A nanobody against a Paenibacillus DUF2203 family protein

The target was a DUF2203 family protein from Paenibacillus, possibly one domain of it: MNRRFFTPREANELLPFIREDIVRLQKTKREFVEIALKLREMRITHEQASKEPPEDDLFQMEASMEFLQMEAKTLSDSIRLKGAELKDVDHGLVDFPARINGEEVLLCWKQGEERIEFYHGRDDGFRGRRPIPEGLE

The starting nanobody, numbered sequentially along its chain, was: QVQLVESGGGLVRPGGSLRLSCAASGSTFLISGMGWYRQAPGKQRELVARINNLGSIDYADSVKGRFTISRDNAKNAVYLQMNSLKPEDTAVYYCNAPGAFLGDFDYWGQGTQVTVSS

Predicted complex (target, then binder):
């Protein structure tokens, strides 16, 4: 799949849609984790009582987790098809490929920020991000 | 949160053996498998071996027959037995664990150096 390069304006125009996908993905992850923790607790309880867990409960929990994983893939693919790179679900980190001064960089957005104002090199990550130079809209 | 800690790297002569270990800690129910990648100077990081939670194993062609990956579920650990080592195996070896919820959020260790030299 060919990589799309964004101007800051183009990336910011996508941001409302990216925000929505991130929120839904985070909700999906919370539901997945909740079921995974219940499953772990059920296994511990039945192991202590030397009993096997009920088969119907295991099947339903595993099926729910699989459904949530498929839903998560759909949401992640939605972000990628827009040309963005999802970096961190929990913190809502999303990068947008761009070119600044002829170099390939990543425009960087963190959930909670009103717009995209930072960028970094591919190997620098969030902690190495710098303000986007003025006039690059 | 998942942490991966590698050990077992070092210097070895050609034809020698090393065993790498990687232990996962934290929320290990969030990973769907574990494996090893390596990166030699000036080259791209490449898959070496991986084993998923169901026991399915995948090896790079360049290491088949020489390297063996195994898993200890009780310790949340994987091991890479590296036999018949060659100078071309010199690299930093990274432990990797794909995410169970969403497979595009891998966890990575800090890396351990393996050097195969006369």
């Amino acid at each position: 799949m060919n990589r799309r390069f964004f101007t800051p304006r183009e990336a910011n125009e996508l941001l409302p849609f990216i925000r929505e996908d991130i929120v839904r993905l985070q909700k999906t992850k919370r539901e997945f984790v909740e079921i995974a923790l219940k499953l772990r607790e059920m296994r511990i309880t039945h192991e202590q009582a030397s009993k096997e867990p009920p088969e119907d409960d295991l099947f339903q929990m595993e099926a729910s987790m699989e459904f949530l994983q498929m839903e998560a893939k759909t949401l992640s693919d939605s972000i990628r098809l827009k040309g963005a790179e999802l970096k961190d679900v929990d913190h809502g980190l999303v990068d947008f490929p761009a070119r600044i001064n002829g170099e390939e960089v990543l425009l960087c957005w963190k959930q909670g920020e009103e717009r995209i104002e930072f960028y970094h090199g591919r190997d620098d990550g969030f902690r190495g991000r710098r303000p986007i130079p003025e006039g690059l809209e | 949160q998942v942490q991966l800690v590698e050990s077992g790297g070092g210097l070895v002569r050609p034809g020698g053996s090393l065993r790498l270990s990687c232990a996962a800690s934290g929320s290990t129910f969030l990973i769907s498998g574990m494996g090893w990648y390596r990166q030699a100077p000036g080259k791209q990081r490449e898959l070496v071996a991986r084993i998923n939670n169901l026991g399915s194993i995948d090896y790079a062609d360049s290491v088949k027959g020489r390297f063996t990956i195994s898993r200890d579920n009780a310790k949340n650990a994987v091991y890479l037995q590296m036999n018949s080592l060659k100078p071309e195996d010199t690299a930093v070896y990274y432990c990797n664990a794909p995410g169970a919820f969403l497979g595009d959020f891998d966890y990575w260790g800090q890396g351990t150096q393996v050097t195969v030299s006369s």

All structures and binding outcomes described here were computed by a prediction model, not measured.

The first mutant carried F105L in CDR3, which the model estimated would boost binding. The starting nanobody had no reliable placement on the target, whereas Leu105 lay against the target's strand residue Leu86. An aliphatic side chain may have fitted there more easily than a rigid ring, though there was no dependable earlier interface to compare. This mutant became the parent sequence.

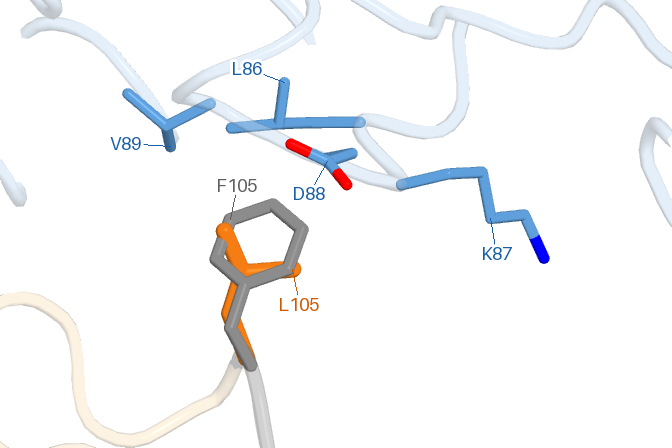
F105L is shown near the target's Leu86, Lys87, Asp88 and Val89, with the old side chain gray, the new one orange and target residues blue. These views use one predicted model apiece and draw its polar contacts as dashes; only those that persist from model to model count as bonds in the text.

F101Y, also in CDR3, gave a weaker predicted binder than the parent sequence. Phe101 had nestled among the target's helical residues Leu25, Thr28, Lys29, Phe32 and Ala72, but with tyrosine the model could not settle on a pose. The added hydroxyl probably found neither room nor a partner in this largely nonpolar pocket.

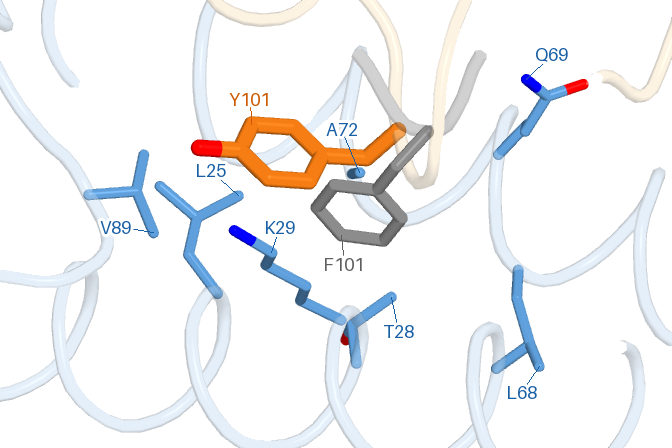
F101Y is shown with the target's Leu25, Thr28, Lys29, Leu68, Gln69, Ala72 and Val89.

After F101W, the modelled interface was plausibly less stable. The packing of Phe101 again gave way to an uncertain placement. Tryptophan is largely hydrophobic, so its bulk was the likelier problem, and phenylalanine stayed for the time being.

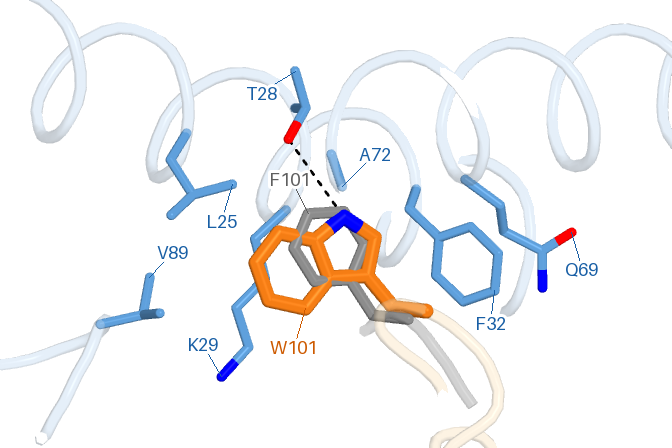
F101W is shown with the target's Leu25, Thr28, Lys29, Phe32, Gln69, Ala72 and Val89.

With G99E in CDR3, the nanobody's predicted hold tightened. Gly99 had made no consistent contact, while Glu99 formed a salt bridge with the target's Lys29, plausibly securing the loop at the pocket's edge. The binder's Asp104 also gained a hydrogen bond to the target's Ser76, although it came close to the target's similarly charged Asp77. G99E joined the parent sequence.

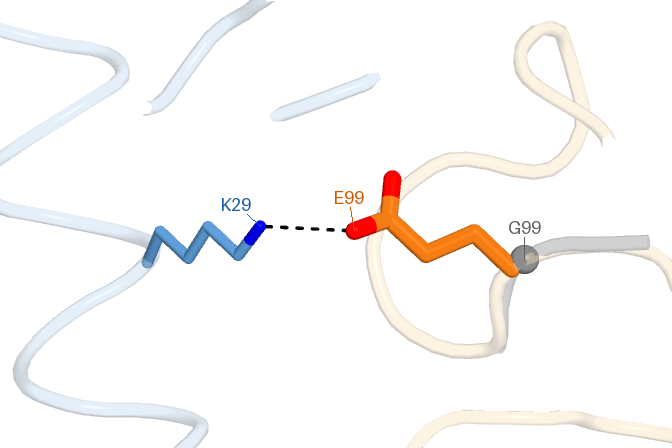
G99E is shown with the target's Lys29.

The model estimated that F101I improved binding. Ile101 kept phenylalanine's contacts with the target's Thr28, Lys29, Phe32 and Ala72, gave up Leu25 and reached Gln69. The nanobody shifted as well: its Gln3 met the target's His91, its Thr28 hydrogen-bonded to Lys29, and its Ile31 touched Phe32. Meanwhile the binder's Phe29 left the target's Ala36 and Leu37, and its Ala100 lost a backbone hydrogen bond to Gln69. A smaller, branched hydrophobe seemed to allow a better overall seating, and the mutation was kept.

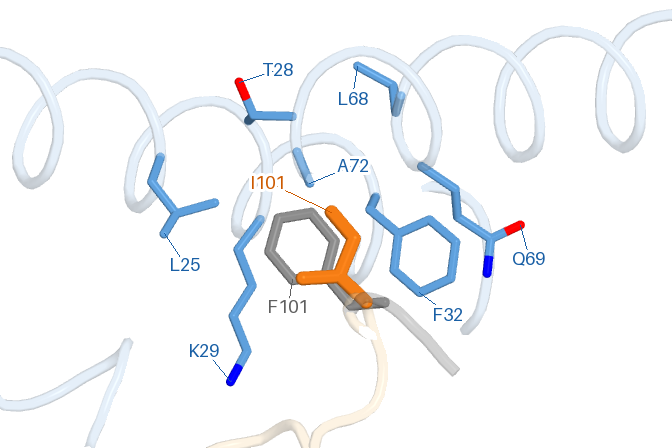
F101I is shown with the target's Leu25, Thr28, Lys29, Phe32, Leu68, Gln69 and Ala72.

The L105W mutant was predicted to be much the weaker binder. In the parent sequence Leu105 now rested on the target's Lys87, and tryptophan left the complex without a dependable pose. Since leucine had also outperformed phenylalanine, this spot along the strand appeared to have little room for aromatic rings.

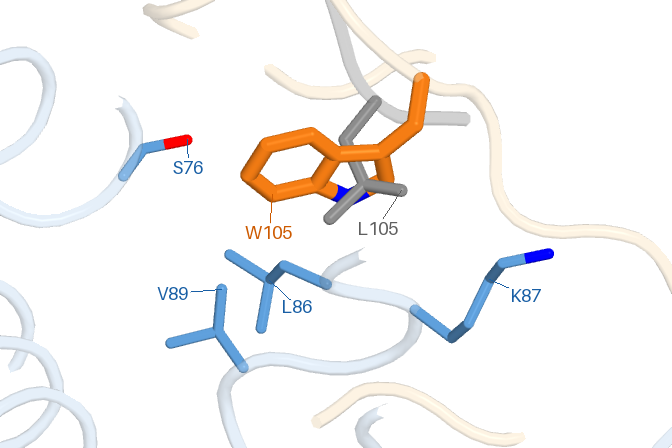
L105W is overlaid on the parent's pose, with the target's Ser76, Leu86, Lys87 and Val89.

After N53R in CDR2, the computed interface looked far less stable. Asn53 had only grazed the target's Arg40, and the mutant could not be placed with any assurance. Losing so light a contact hardly explained this, but bringing a long, positively charged side chain toward another arginine could have caused repulsion or crowding.

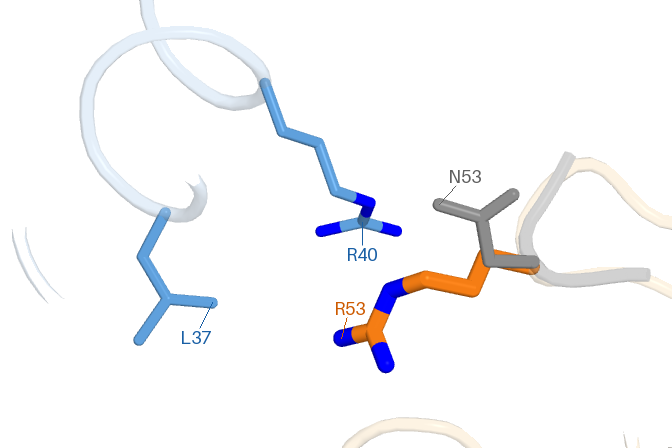
N53R is overlaid on the parent's pose, with the target's Leu37 and Arg40.

With L102H in CDR3, the predicted hold loosened sharply. Leu102 had lain against Ala72 and Ser76 on a target helix. His102 made no lasting contact, and the nanobody adopted a different pose. Those small target residues presumably left a shallow surface that leucine covered better than a polar ring could.

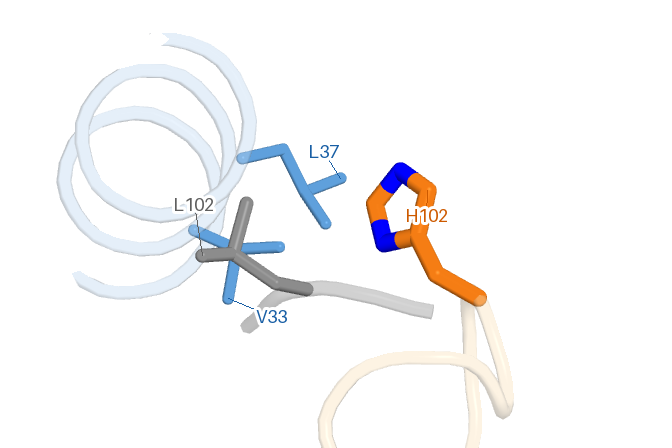
L102H is shown with the parent overlaid on the mutant's pose, near the target's Val33 and Leu37.

By the model's estimate, D104T in CDR3 greatly diminished binding. Asp104 had by then formed a salt bridge with the target's Arg80, which neutral threonine could not replace, and no convincing pose remained. The charge pair seemed to be an important anchor for the loop.

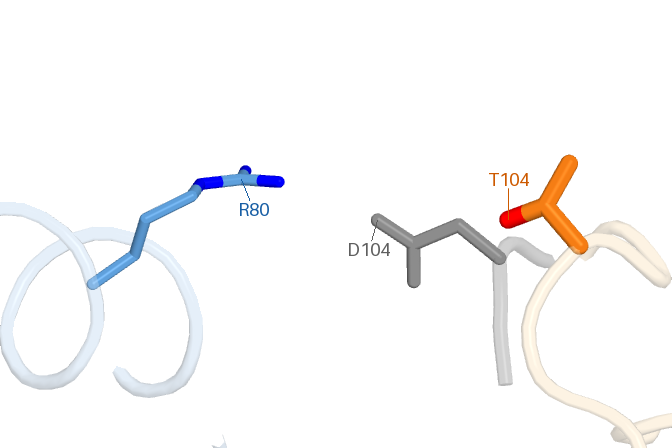
D104T is overlaid on the parent's pose, with the target's Arg80.

I101W produced a far weaker predicted binder. Ile101 had fitted among the target's Thr28, Lys29, Phe32, Gln69 and Ala72, while tryptophan once more left the placement unresolved. Seeing this in a second background strengthened the inference that the pocket had a size limit.

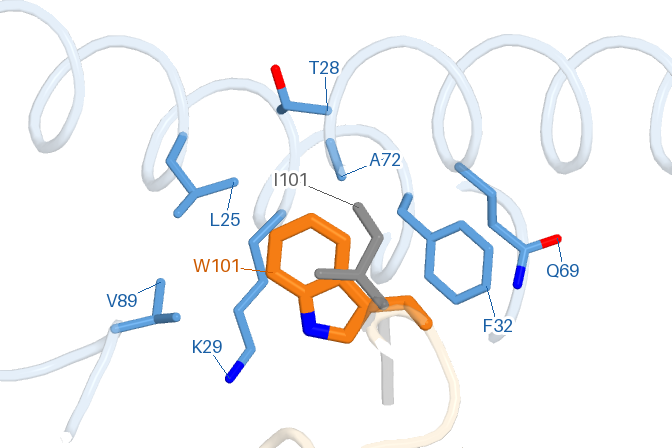
I101W is shown with the target's Leu25, Thr28, Lys29, Phe32, Gln69, Ala72 and Val89.

The modelled interface after E99I was plausibly much less stable. Glu99 had leaned on the target's Lys29 and Val89 while pairing with the lysine's charge. Ile99 made only a backbone hydrogen bond to Lys29, in a different pose. Hydrophobic bulk apparently could not stand in for the carboxylate.

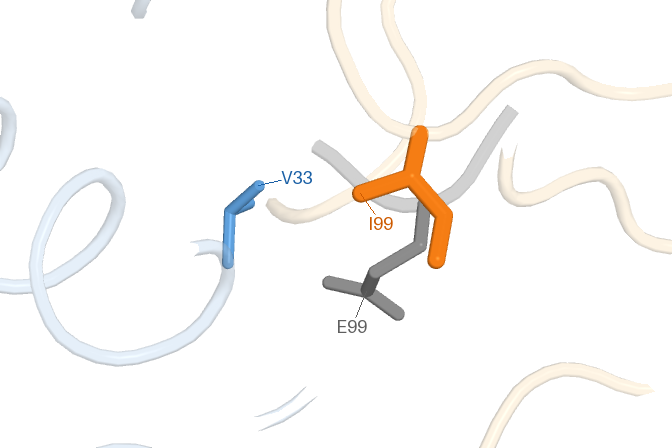
E99I is shown with the parent overlaid on the mutant's pose, near the target's Val33.

With E99Y, the computed grip slackened severely. The glutamate's packing and its salt bridge to the target's Lys29 were gone, and the model found no trustworthy arrangement. Tyrosine can hydrogen-bond but is uncharged and bulky. As glutamate had now beaten glycine, isoleucine and tyrosine, negative charge was probably what counted, so it stayed.

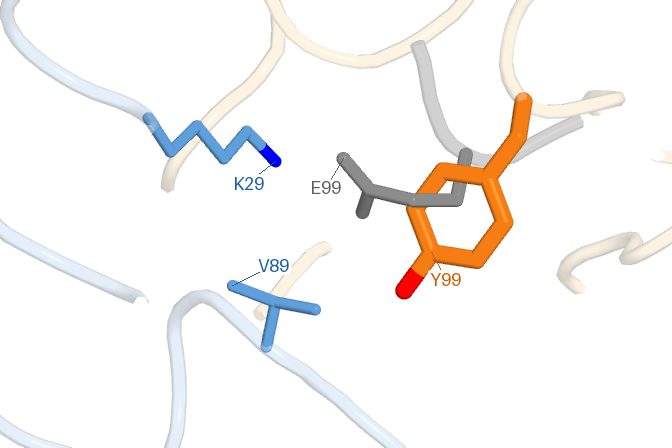
E99Y is overlaid on the parent's pose, with the target's Lys29 and Val89.

The model estimated that A100V in CDR3 strengthened binding. Ala100 had just brushed the target's Phe32 and Gln69, whereas Val100 packed properly against Phe32, its extra methyl groups probably filling a gap beside the ring. CDR1 adjusted too, with the binder's Thr28 settling on the target's Val33 and its Leu30 on Arg40. In exchange, the binder's Thr28 lost its hydrogen bond to Lys29, and Ile31 left Phe32. A100V entered the parent sequence.

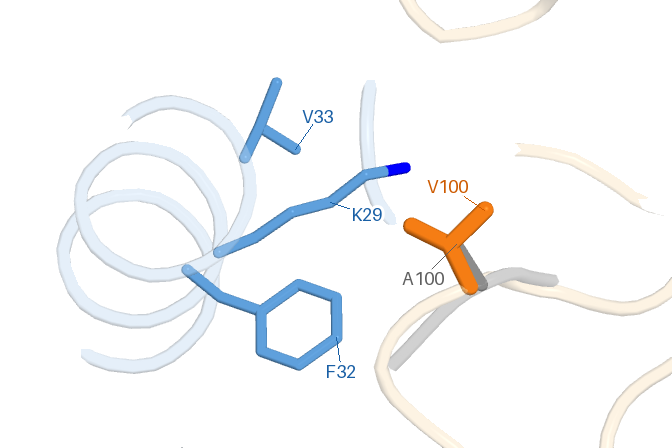
A100V is shown with the target's Lys29, Phe32 and Val33.

The Y107D mutant, altered at the end of CDR3, was expected to bind far more weakly. Tyr107 had rested on the target's Asp88 and hydrogen-bonded to the backbone of Val89. With aspartate, the pose became indeterminate. The short side chain likely fell short of both interactions while putting a negative charge near Asp88.

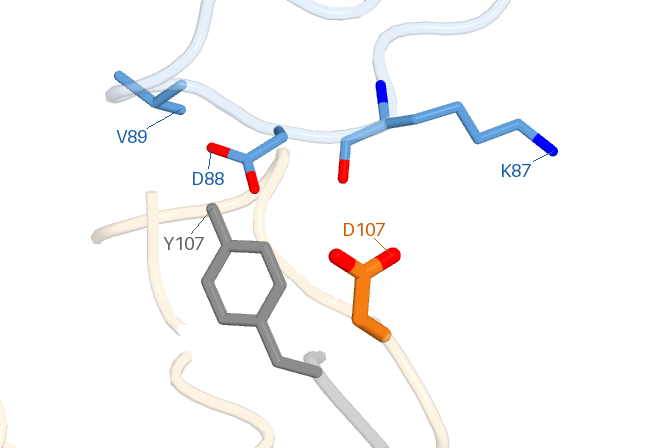
Y107D is overlaid on the parent's pose, with the target's Lys87, Asp88 and Val89.

After L30Y in CDR1, the predicted interface was plausibly less stable. Leu30 had both packed against the target's Arg40 and made a backbone hydrogen bond to it, but Tyr30 lay on Leu37 instead. The binder's Ile31 lost the target's Ala36, and Ile101 lost the target's Thr28. New backbone hydrogen bonds, from the binder's Gln1 to His91 and from its Val2 to Asp88 and His91, apparently did not compensate. Leucine was retained.

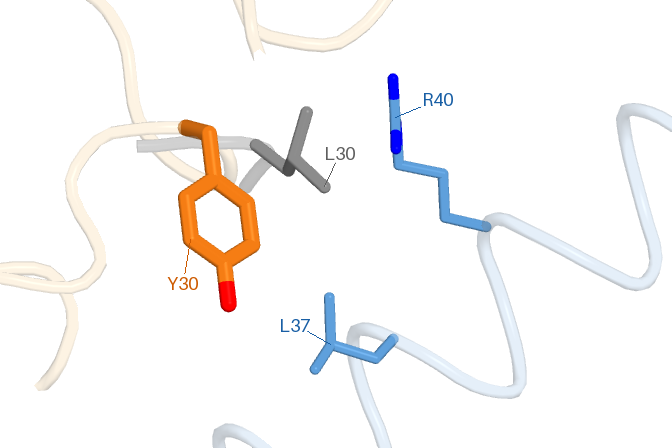
L30Y is shown with the target's Leu37 and Arg40.

With I31F, also in CDR1, the modelled hold loosened. Ile31 had covered the target's Val33, Ala36 and Leu37, and Phe31 kept the latter pair but traded Val33 for Arg40. The contacts alone did not clearly explain the decline, though a flat ring may have matched this aliphatic patch less well.

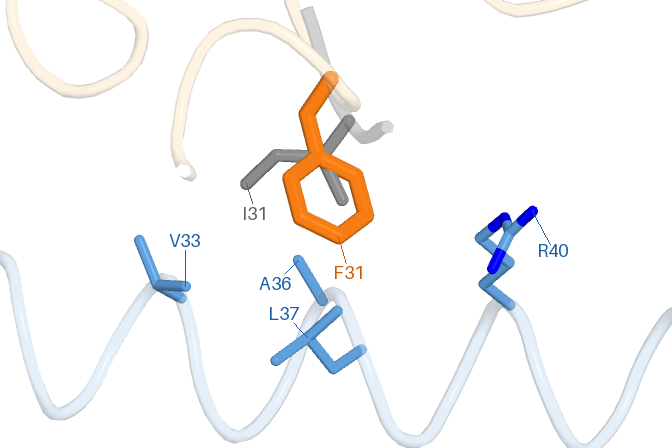
I31F is shown with the target's Val33, Ala36, Leu37 and Arg40.

The best design was therefore the parent sequence carrying G99E+A100V+F101I+F105L. It was predicted to bind far better than the starting nanobody, with a confidently modelled interface.

Its sequence was: QVQLVESGGGLVRPGGSLRLSCAASGSTFLISGMGWYRQAPGKQRELVARINNLGSIDYADSVKGRFTISRDNAKNAVYLQMNSLKPEDTAVYYCNAPEVILGDLDYWGQGTQVTVSS

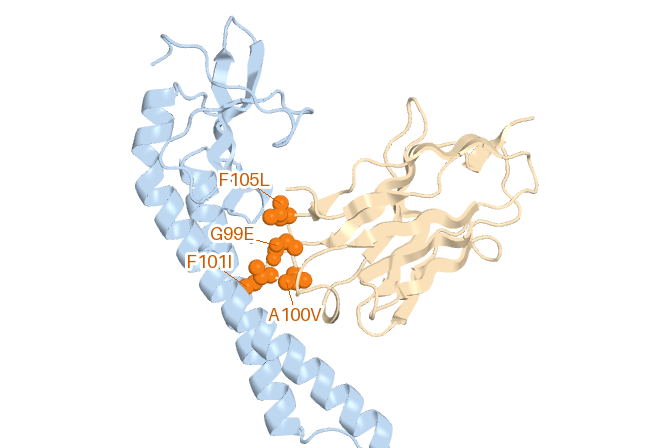
The whole final complex is shown with the target pale blue, the binder pale orange and the side chains that differ from the start as orange spheres.

The predictions favored an interface carried mainly by CDR3, with medium-sized aliphatic side chains at its center. These were the binder's Val100 on the target's Phe32, Ile101 in the pocket lined by Thr28, Lys29, Phe32, Gln69 and Ala72, Leu102 over Ala72 and Ser76, and Leu105 against Leu86 and Lys87. Around them, the model preferred acidic residues at binder positions 99 and 104, paired with the target's Lys29 and Arg80, and a tyrosine at 107 reaching Asp88 and the Val89 backbone. CDR1 supported this with Leu30 on the target's Arg40 and Ile31 on Val33, Ala36 and Leu37. The changes to avoid, by these predictions, were aromatic replacements at binder positions 30, 31, 101, 102 and 105, loss of either salt bridge, and like charges facing the target, as with arginine at 53 near Arg40 or aspartate at 107 near Asp88.